Student: What chemical problem does this site pose? The target is the saccharopine dehydrogenase NADP binding domain-containing protein from a Gammaproteobacteria bacterium, and the binder is a 63-residue minibinder.

Target sequence: MQKKYEIVLYGATGFTGQLCAKYFMNNYPDLNWAIAGRDKEKLELLKSDINFSGDILIADGQDLEALNALAEQTKVVLSTAGPFARYGSLLVQACVEQGAHYTDITGENHWVET

Starting design: HIEVEDEDPDGKIKLRIRVKGVRVYLPDSKVSEATLIAIRAAAIMAGVSDDEIREVIRIAEAQ

Folding the sequences together gives this model.
């Protein structure tokens, strides 16, 4: 069964996630990708703000069943949602179980320091 | 500094790479175009240099 999406951007409404979404819009106009996260209203606002025409996927980071359904539909998940739990991350677990590749950004070494 | 980790104990993750704020977990060694696009995007957002990005991709594809 072929995957529905090439990339799912999880945590798209965060600061780094919005930068990633704009990067995909600007550099990969033909990419079959979706934005995802737990907050439907914020995802809809982002979709409108950047004129994104793709799908929105809703999955709370603590809902393994929803995360499995998300990971099943994509070749790779890019997560910009922090903070990270190593092997204990449910999203990573879902990707492993469903055969999706996974990459993320922990963001610790950004230009912003506190 | 690039860190490469072995496959986890149950064998479901074939490769784990960590470079500055970027992590890559591959359940198999077949790196797709979509995967490369996602890795590059993550690396760009994290400020990883072009040299480091090329090395991460090289390691991923060599597995």
């Amino acid at each position: 069964m072929q995957k529905k999406y090439e990339i799912v951007l999880y945590g798209a409404t965060g600061f780094t996630g919005q930068l990633c979404a704009k990067y995909f819009m600007n550099n990969y106009p033909d990419l079959n990708w979706a934005i995802a996260g737990r907050d439907k209203e914020k995802l809809e606002l982002l979709k409108s703000d950047i004129n994104f025409s793709g799908d929105i996927l809703i999955a709370d980071g603590q809902d393994l069943e929803a995360l499995n359904a998300l990971a099943e539909q994509t070749k790779v998940v890019l997560s910009t949602a922090g903070p990270f739990a190593r092997y204990g991350s449910l999203l990573v677990q879902a990707c492993v179980e469903q055969g999706a590749h996974y990459t993320d950004i922990t963001g610790e070494n950004h230009w912003v320091e506190t | 500094h690039i860190e490469v980790e072995d496959e986890d104990p149950d064998g479901k993750i074939k490769l784990r790479i960590r470079v500055k704020g970027v992590r890559v977990y591959l359940p198999d060694s077949k790196v797709s175009e979509a995967t490369l696009i996602a890795i590059r995007a993550a690396a760009i957002m994290a400020g990883v240099s072009d040299d480091e990005i090329r090395e991460v991709i090289r390691i991923a594809e060599a597995q």

Tutor: The site combines a strand, whose backbone needs hydrogen-bond partners, with largely nonpolar side chains that need shelter from water. The binder's third strand pairs with the target's Y102 and D104, while its first helix covers the target's I7, Y23, F24, V76 and I105. All structures and binding outcomes here are computational estimates, and none has been measured.

Student: Should I prioritize K30R when choosing which binders to make?

Tutor: There is no particular reason to; predicted binding is essentially unchanged. Lysine and arginine, both long and positive, only graze the target's H101 from this binder loop. The starting sequence remains the working design.

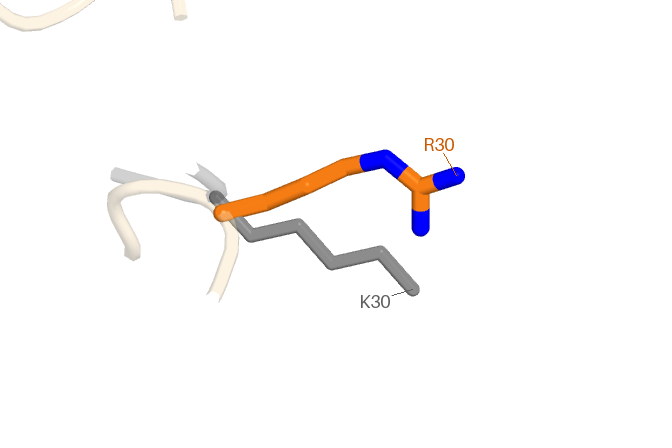
K30R, with no target residue near enough to draw; close-ups show the old side chain in gray, the new in orange and target residues in blue. Dashes in these pictures mark polar contacts in a single prediction; the description keeps to bonds found in a majority of the models.

Student: Judge the S29R variant: does binding drop?

Tutor: No, it is predicted to climb, and S29R enters the working design. Neither residue makes a lasting contact with the target from this loop, and the binder's A34 loses the target's K75, so the contacts leave the gain unexplained.

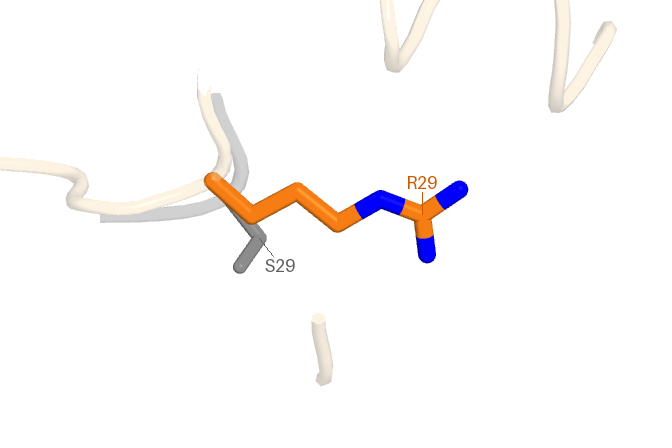
S29R, with no target residue close enough to be drawn.

Student: After the P27M mutation, does binding go down?

Tutor: It goes up sharply in the prediction, so P27M is kept. In the binder's strand, proline rests against the target's G99, A100 and H101. Methionine gives up A100 but reaches C95 and V96, and its backbone hydrogen-bonds to H101, as does that of the binder's K30. The binder's T35 loses its own bond to H101. The gain plausibly comes from a longer nonpolar side chain and a backbone NH, which proline lacks.

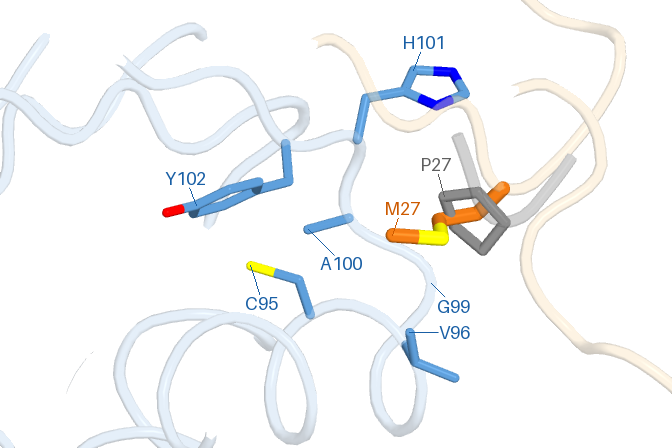
P27M beside the target's C95, V96, G99 and H101.

Student: How's binding affected by A42L?

Tutor: Negatively, in the model, so alanine stays. From the binder's helix, alanine touches the target's I105, and leucine adds L78, T103 and D104. But the binder's T35 and A38 lose the target's V76 and I7 respectively, suggesting that the extra bulk unseats the helix.

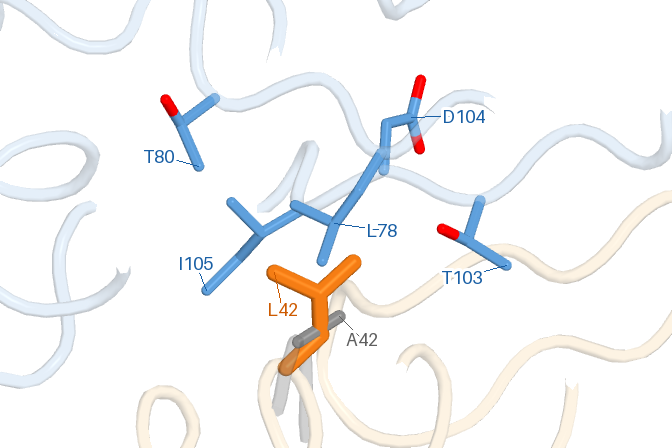
A42L among the target's L78, T103, D104 and I105.

Student: Should I prioritize L26P/V31E/I39T?

Tutor: No, predicted binding falls steeply, and the variant is dropped. The binder's L26 normally lies against the target's H101, while its V31 and I39 only brush H101 and T103 respectively. The variant cannot be placed reliably on the target. Proline may disrupt the strand, or the polar substitutions may weaken the fold, but these effects cannot be separated.

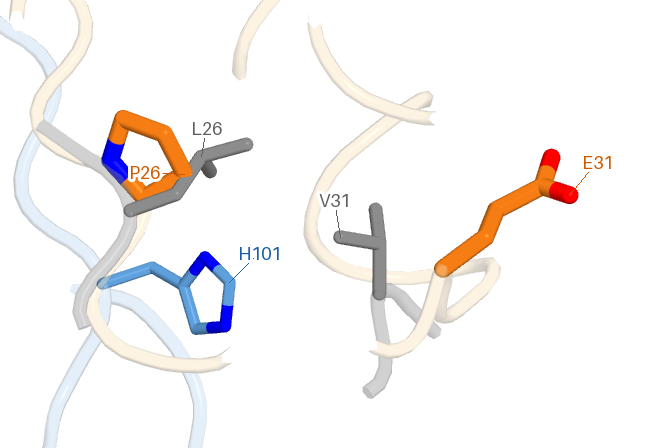
L26P and V31E near the target's H101.

Student: Judge R23G/M27R/K30Q: does binding drop?

Tutor: Yes, a large drop is predicted, and none is kept. Glycine retains the backbone pairing with the target's D104 but removes the binder's salt bridge to it. Arginine at binder position 27 bonds to the backbone of the target's V96 but loses C95, while Q30 keeps the backbone bond to H101. Lost charge pairing and poorer nonpolar packing could both contribute.

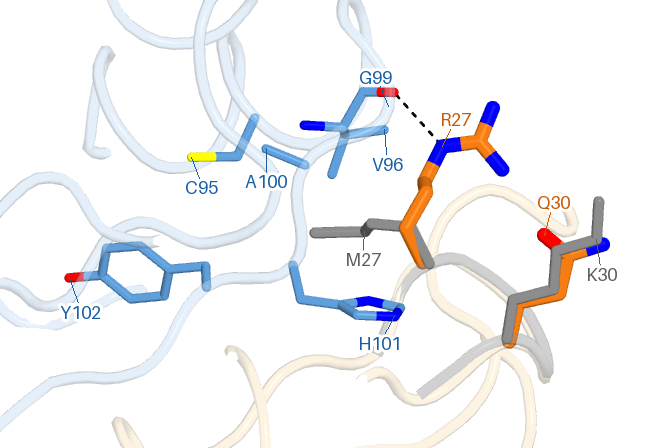
M27R and K30Q with the target's C95, V96, G99 and H101.

Student: Does binding go down after L26M?

Tutor: Yes, it is predicted to go down, so leucine stays. Both side chains meet the target's H101, but the binder's helix loses contacts with the target's V76 and I7. Branched leucine may hold this junction in shape better than flexible methionine.

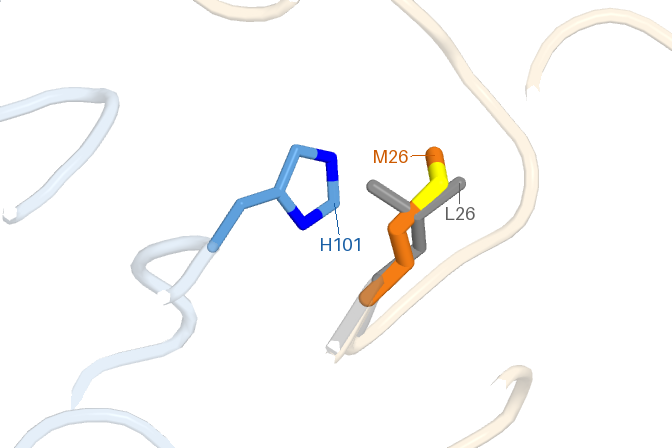
L26M next to the target's H101.

Student: How's binding affected by K12R/D28N/K30P?

Tutor: Positively, by the prediction, and all three loop mutations join the working design. R12 touches the target's V96 as lysine did, N28 gives up aspartate's hydrogen bond to the target's H101, and P30 keeps the backbone bond to it. The binder's R29 now meets the target's G99 and bonds to H101 through its backbone. The loop may sit better, though no single mutation can take the credit.

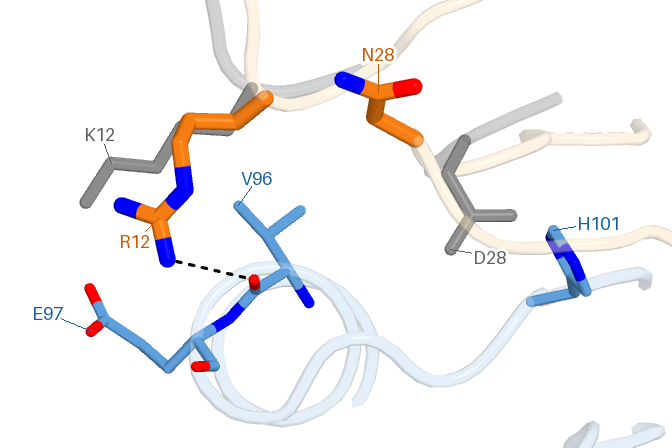
K12R and D28N with the target's V96, E97 and H101.

Student: Should I put Y25H/I39K/A42D high on my list?

Tutor: No, predicted binding falls heavily, and the working design stands. The binder's Y25 normally covers the target's V92 and Y102, its I39 grazes T103, and its A42 touches I105. With no dependable bound structure for the variant, I can only suspect the smaller ring or the new charges at formerly nonpolar positions.

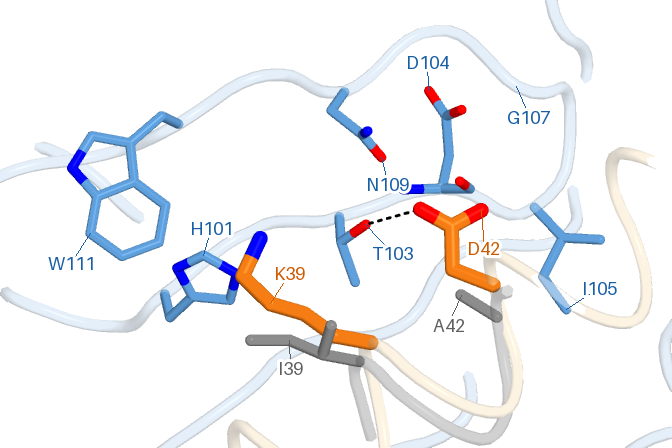
A42D and I39K near the target's T103, D104 and I105.

Student: What about L26S: does binding drop?

Tutor: Yes, it drops a long way in the model, and leucine is retained. Serine hardly reaches the target's H101. A small polar side chain probably leaves empty the space that leucine fills against the ring.

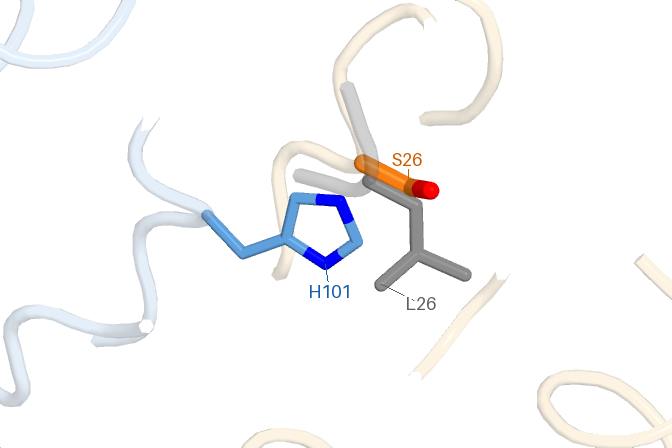
L26S beside the target's H101.

Student: After T35I, is binding going down?

Tutor: No, it is predicted to stay level, so threonine remains. Both residues contact the target's V76 and H101 from the binder's helix. Isoleucine is more hydrophobic, but the binder's A38 loses the target's I7 and V76, perhaps offsetting any benefit.

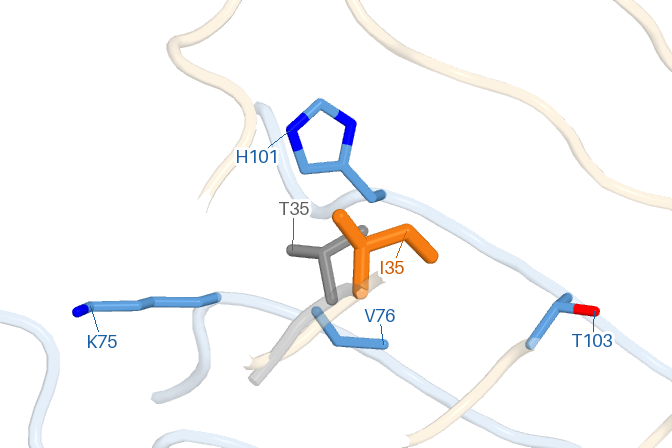
T35I with the target's K75, V76, H101 and T103.

Student: How's binding affected by R23E/L26Y/A38S?

Tutor: Very negatively, according to the prediction, so nothing carries forward. E23 keeps the backbone pairing with the target's D104 but replaces a salt bridge with like charges. Y26 still touches the target's H101, although the binder's M27 and P30 lose their backbone bonds to it. S38 trades nonpolar contacts with the target's I7 and V76 for a hydrogen bond to T103. Any of these could hurt.

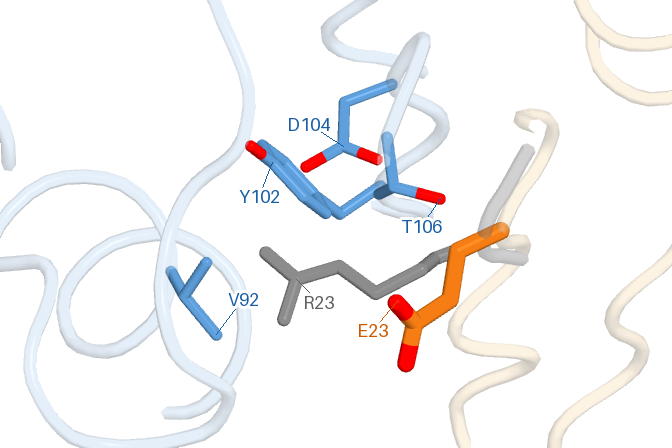
R23E with the target's V92, Y102, D104 and T106.

Student: Should I prioritize L26Y alone?

Tutor: No, predicted binding falls sharply, and leucine stays. Tyrosine still meets the target's H101, and the binder's M27 and P30 again lose their backbone bonds there, despite new hydrogen bonds from its R29 and T35. The bulky ring may displace its neighbors. Since this mutation suffices for a large loss, the preceding variant says little about R23E or A38S.

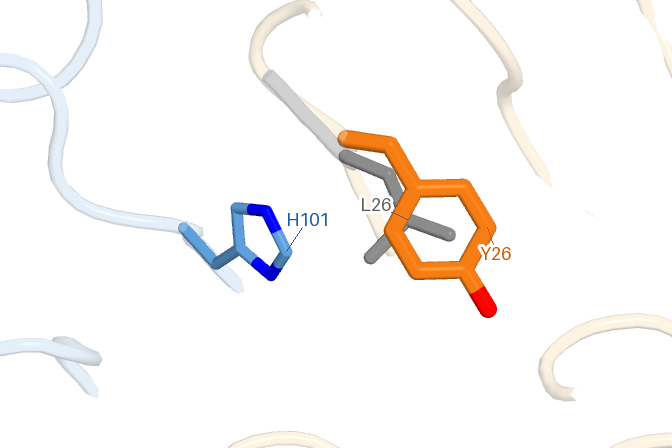
L26Y against the target's H101.

Student: Judge T35V: does binding drop?

Tutor: No, it holds steady in the model, and threonine is kept. Valine has much the same shape and also touches the target's V76 and H101, so the hydroxyl appears dispensable.

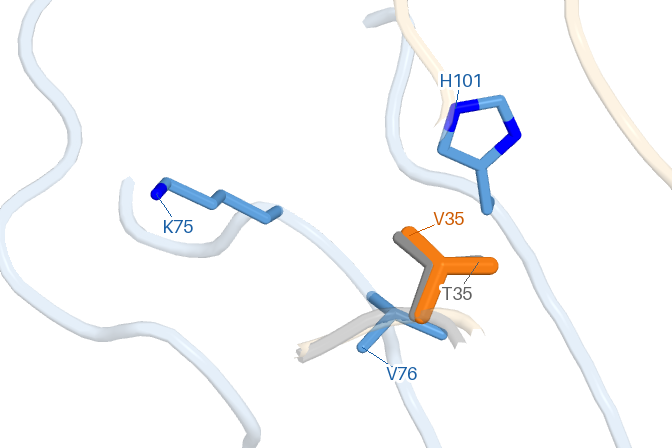
T35V near the target's K75, V76 and H101.

Student: Does R40E send binding down?

Tutor: No, predicted binding stays level, and the working design keeps arginine. From the binder's helix, arginine only skims the target's Y23 and Y28, whereas glutamate hydrogen-bonds to both. Those bonds may merely replace ones made with water.

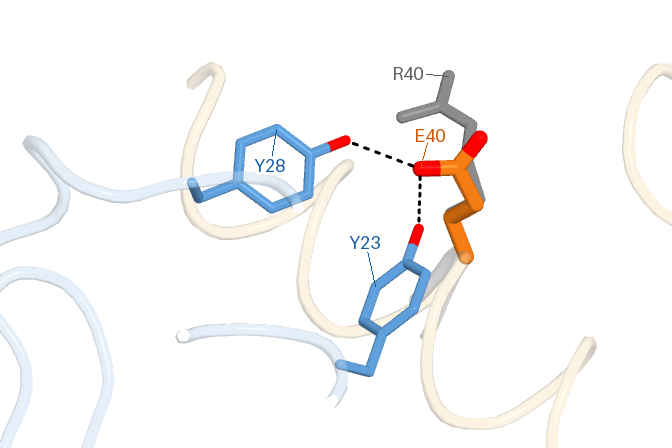
R40E with the target's Y23 and Y28.

Student: How's binding affected by V22N/R29Q/I44W?

Tutor: Negatively, as modelled, so the variant is set aside. Valine makes little contact from the binder's strand, while N22 bonds to the backbone of the target's D104 and T106. Q29 keeps arginine's contacts, and W44 meets the target's Y23 as isoleucine does. However, the binder's G21 loses its backbone pairing with T106, and its I37 loses the target's F24. Those losses may outweigh the new bonds, but no one mutation can be blamed.

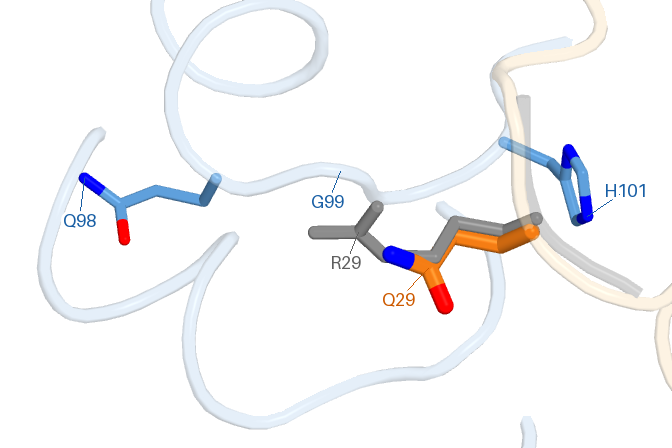
R29Q beside the target's Q98, G99 and H101.

Student: Is P30G one to prioritize?

Tutor: Not particularly; predicted binding is about the same, and proline stays. Glycine preserves the backbone bond to the target's H101, so this loop contact does not seem to need proline's rigidity.

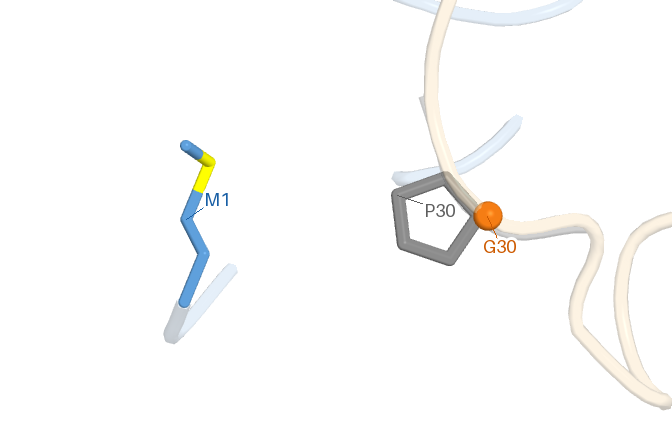
P30G with the target's M1.

Student: Judge V24M/L26T/I44V: does binding drop?

Tutor: Yes, a steep drop is predicted, and the variant is discarded. Like valine, M24 only grazes the target's Y102 and T103, and V44 still touches its Y23. T26 has little hold on the target's H101, and the binder's A38 loses I7 and V76. The resemblance to L26S makes threonine a suspect, though it is not isolated here.

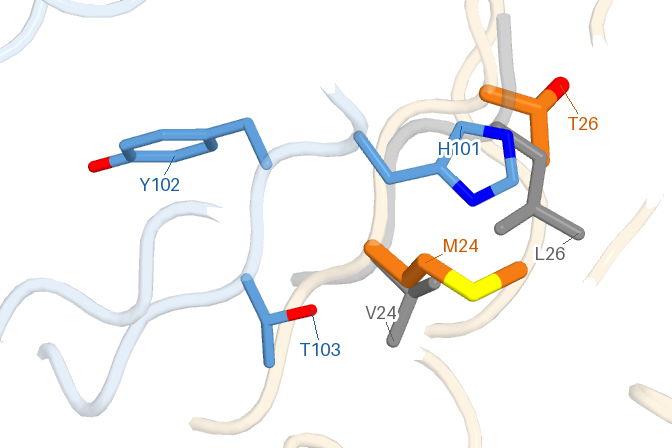
V24M and L26T with the target's H101, Y102 and T103.

Student: Which design comes out best, and what does this target want?

Tutor: The best carries K12R/P27M/D28N/S29R/K30P. It is predicted to bind far better than the start, with a confidently modelled interface.

Final design: HIEVEDEDPDGRIKLRIRVKGVRVYLMNRPVSEATLIAIRAAAIMAGVSDDEIREVIRIAEAQ

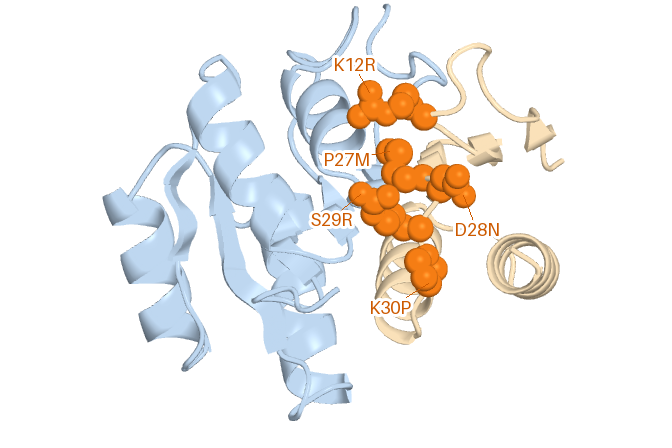
The final complex, with the target pale blue, the binder pale orange and side chains that differ from the start as orange spheres.

Tutor: The predictions favor a binder strand paired with the target's Y102, D104 and T106. The clearest preferences lie around the target's H101: methionine at binder position 27, reaching C95 and V96, and leucine at 26, where smaller, larger and more flexible replacements all fare worse. The binder's R23 pairs its charge with the target's D104, and its Y25 covers V92 and Y102, though neither is changed on its own.

In the binder's helix, the predictions favor alanine over leucine at 42. Its I37, A38, A41, I44 and M45 supply further nonpolar contacts, with their individual importance unresolved. The loop does best with R29, N28 and P30, the latter two supported only together with R12, while positions 30, 35 and 40 tolerate the single substitutions tried. The predictions argue against crowding the helix, disturbing the backbone bonds to the target's H101, or adding contacts at the expense of the existing fit.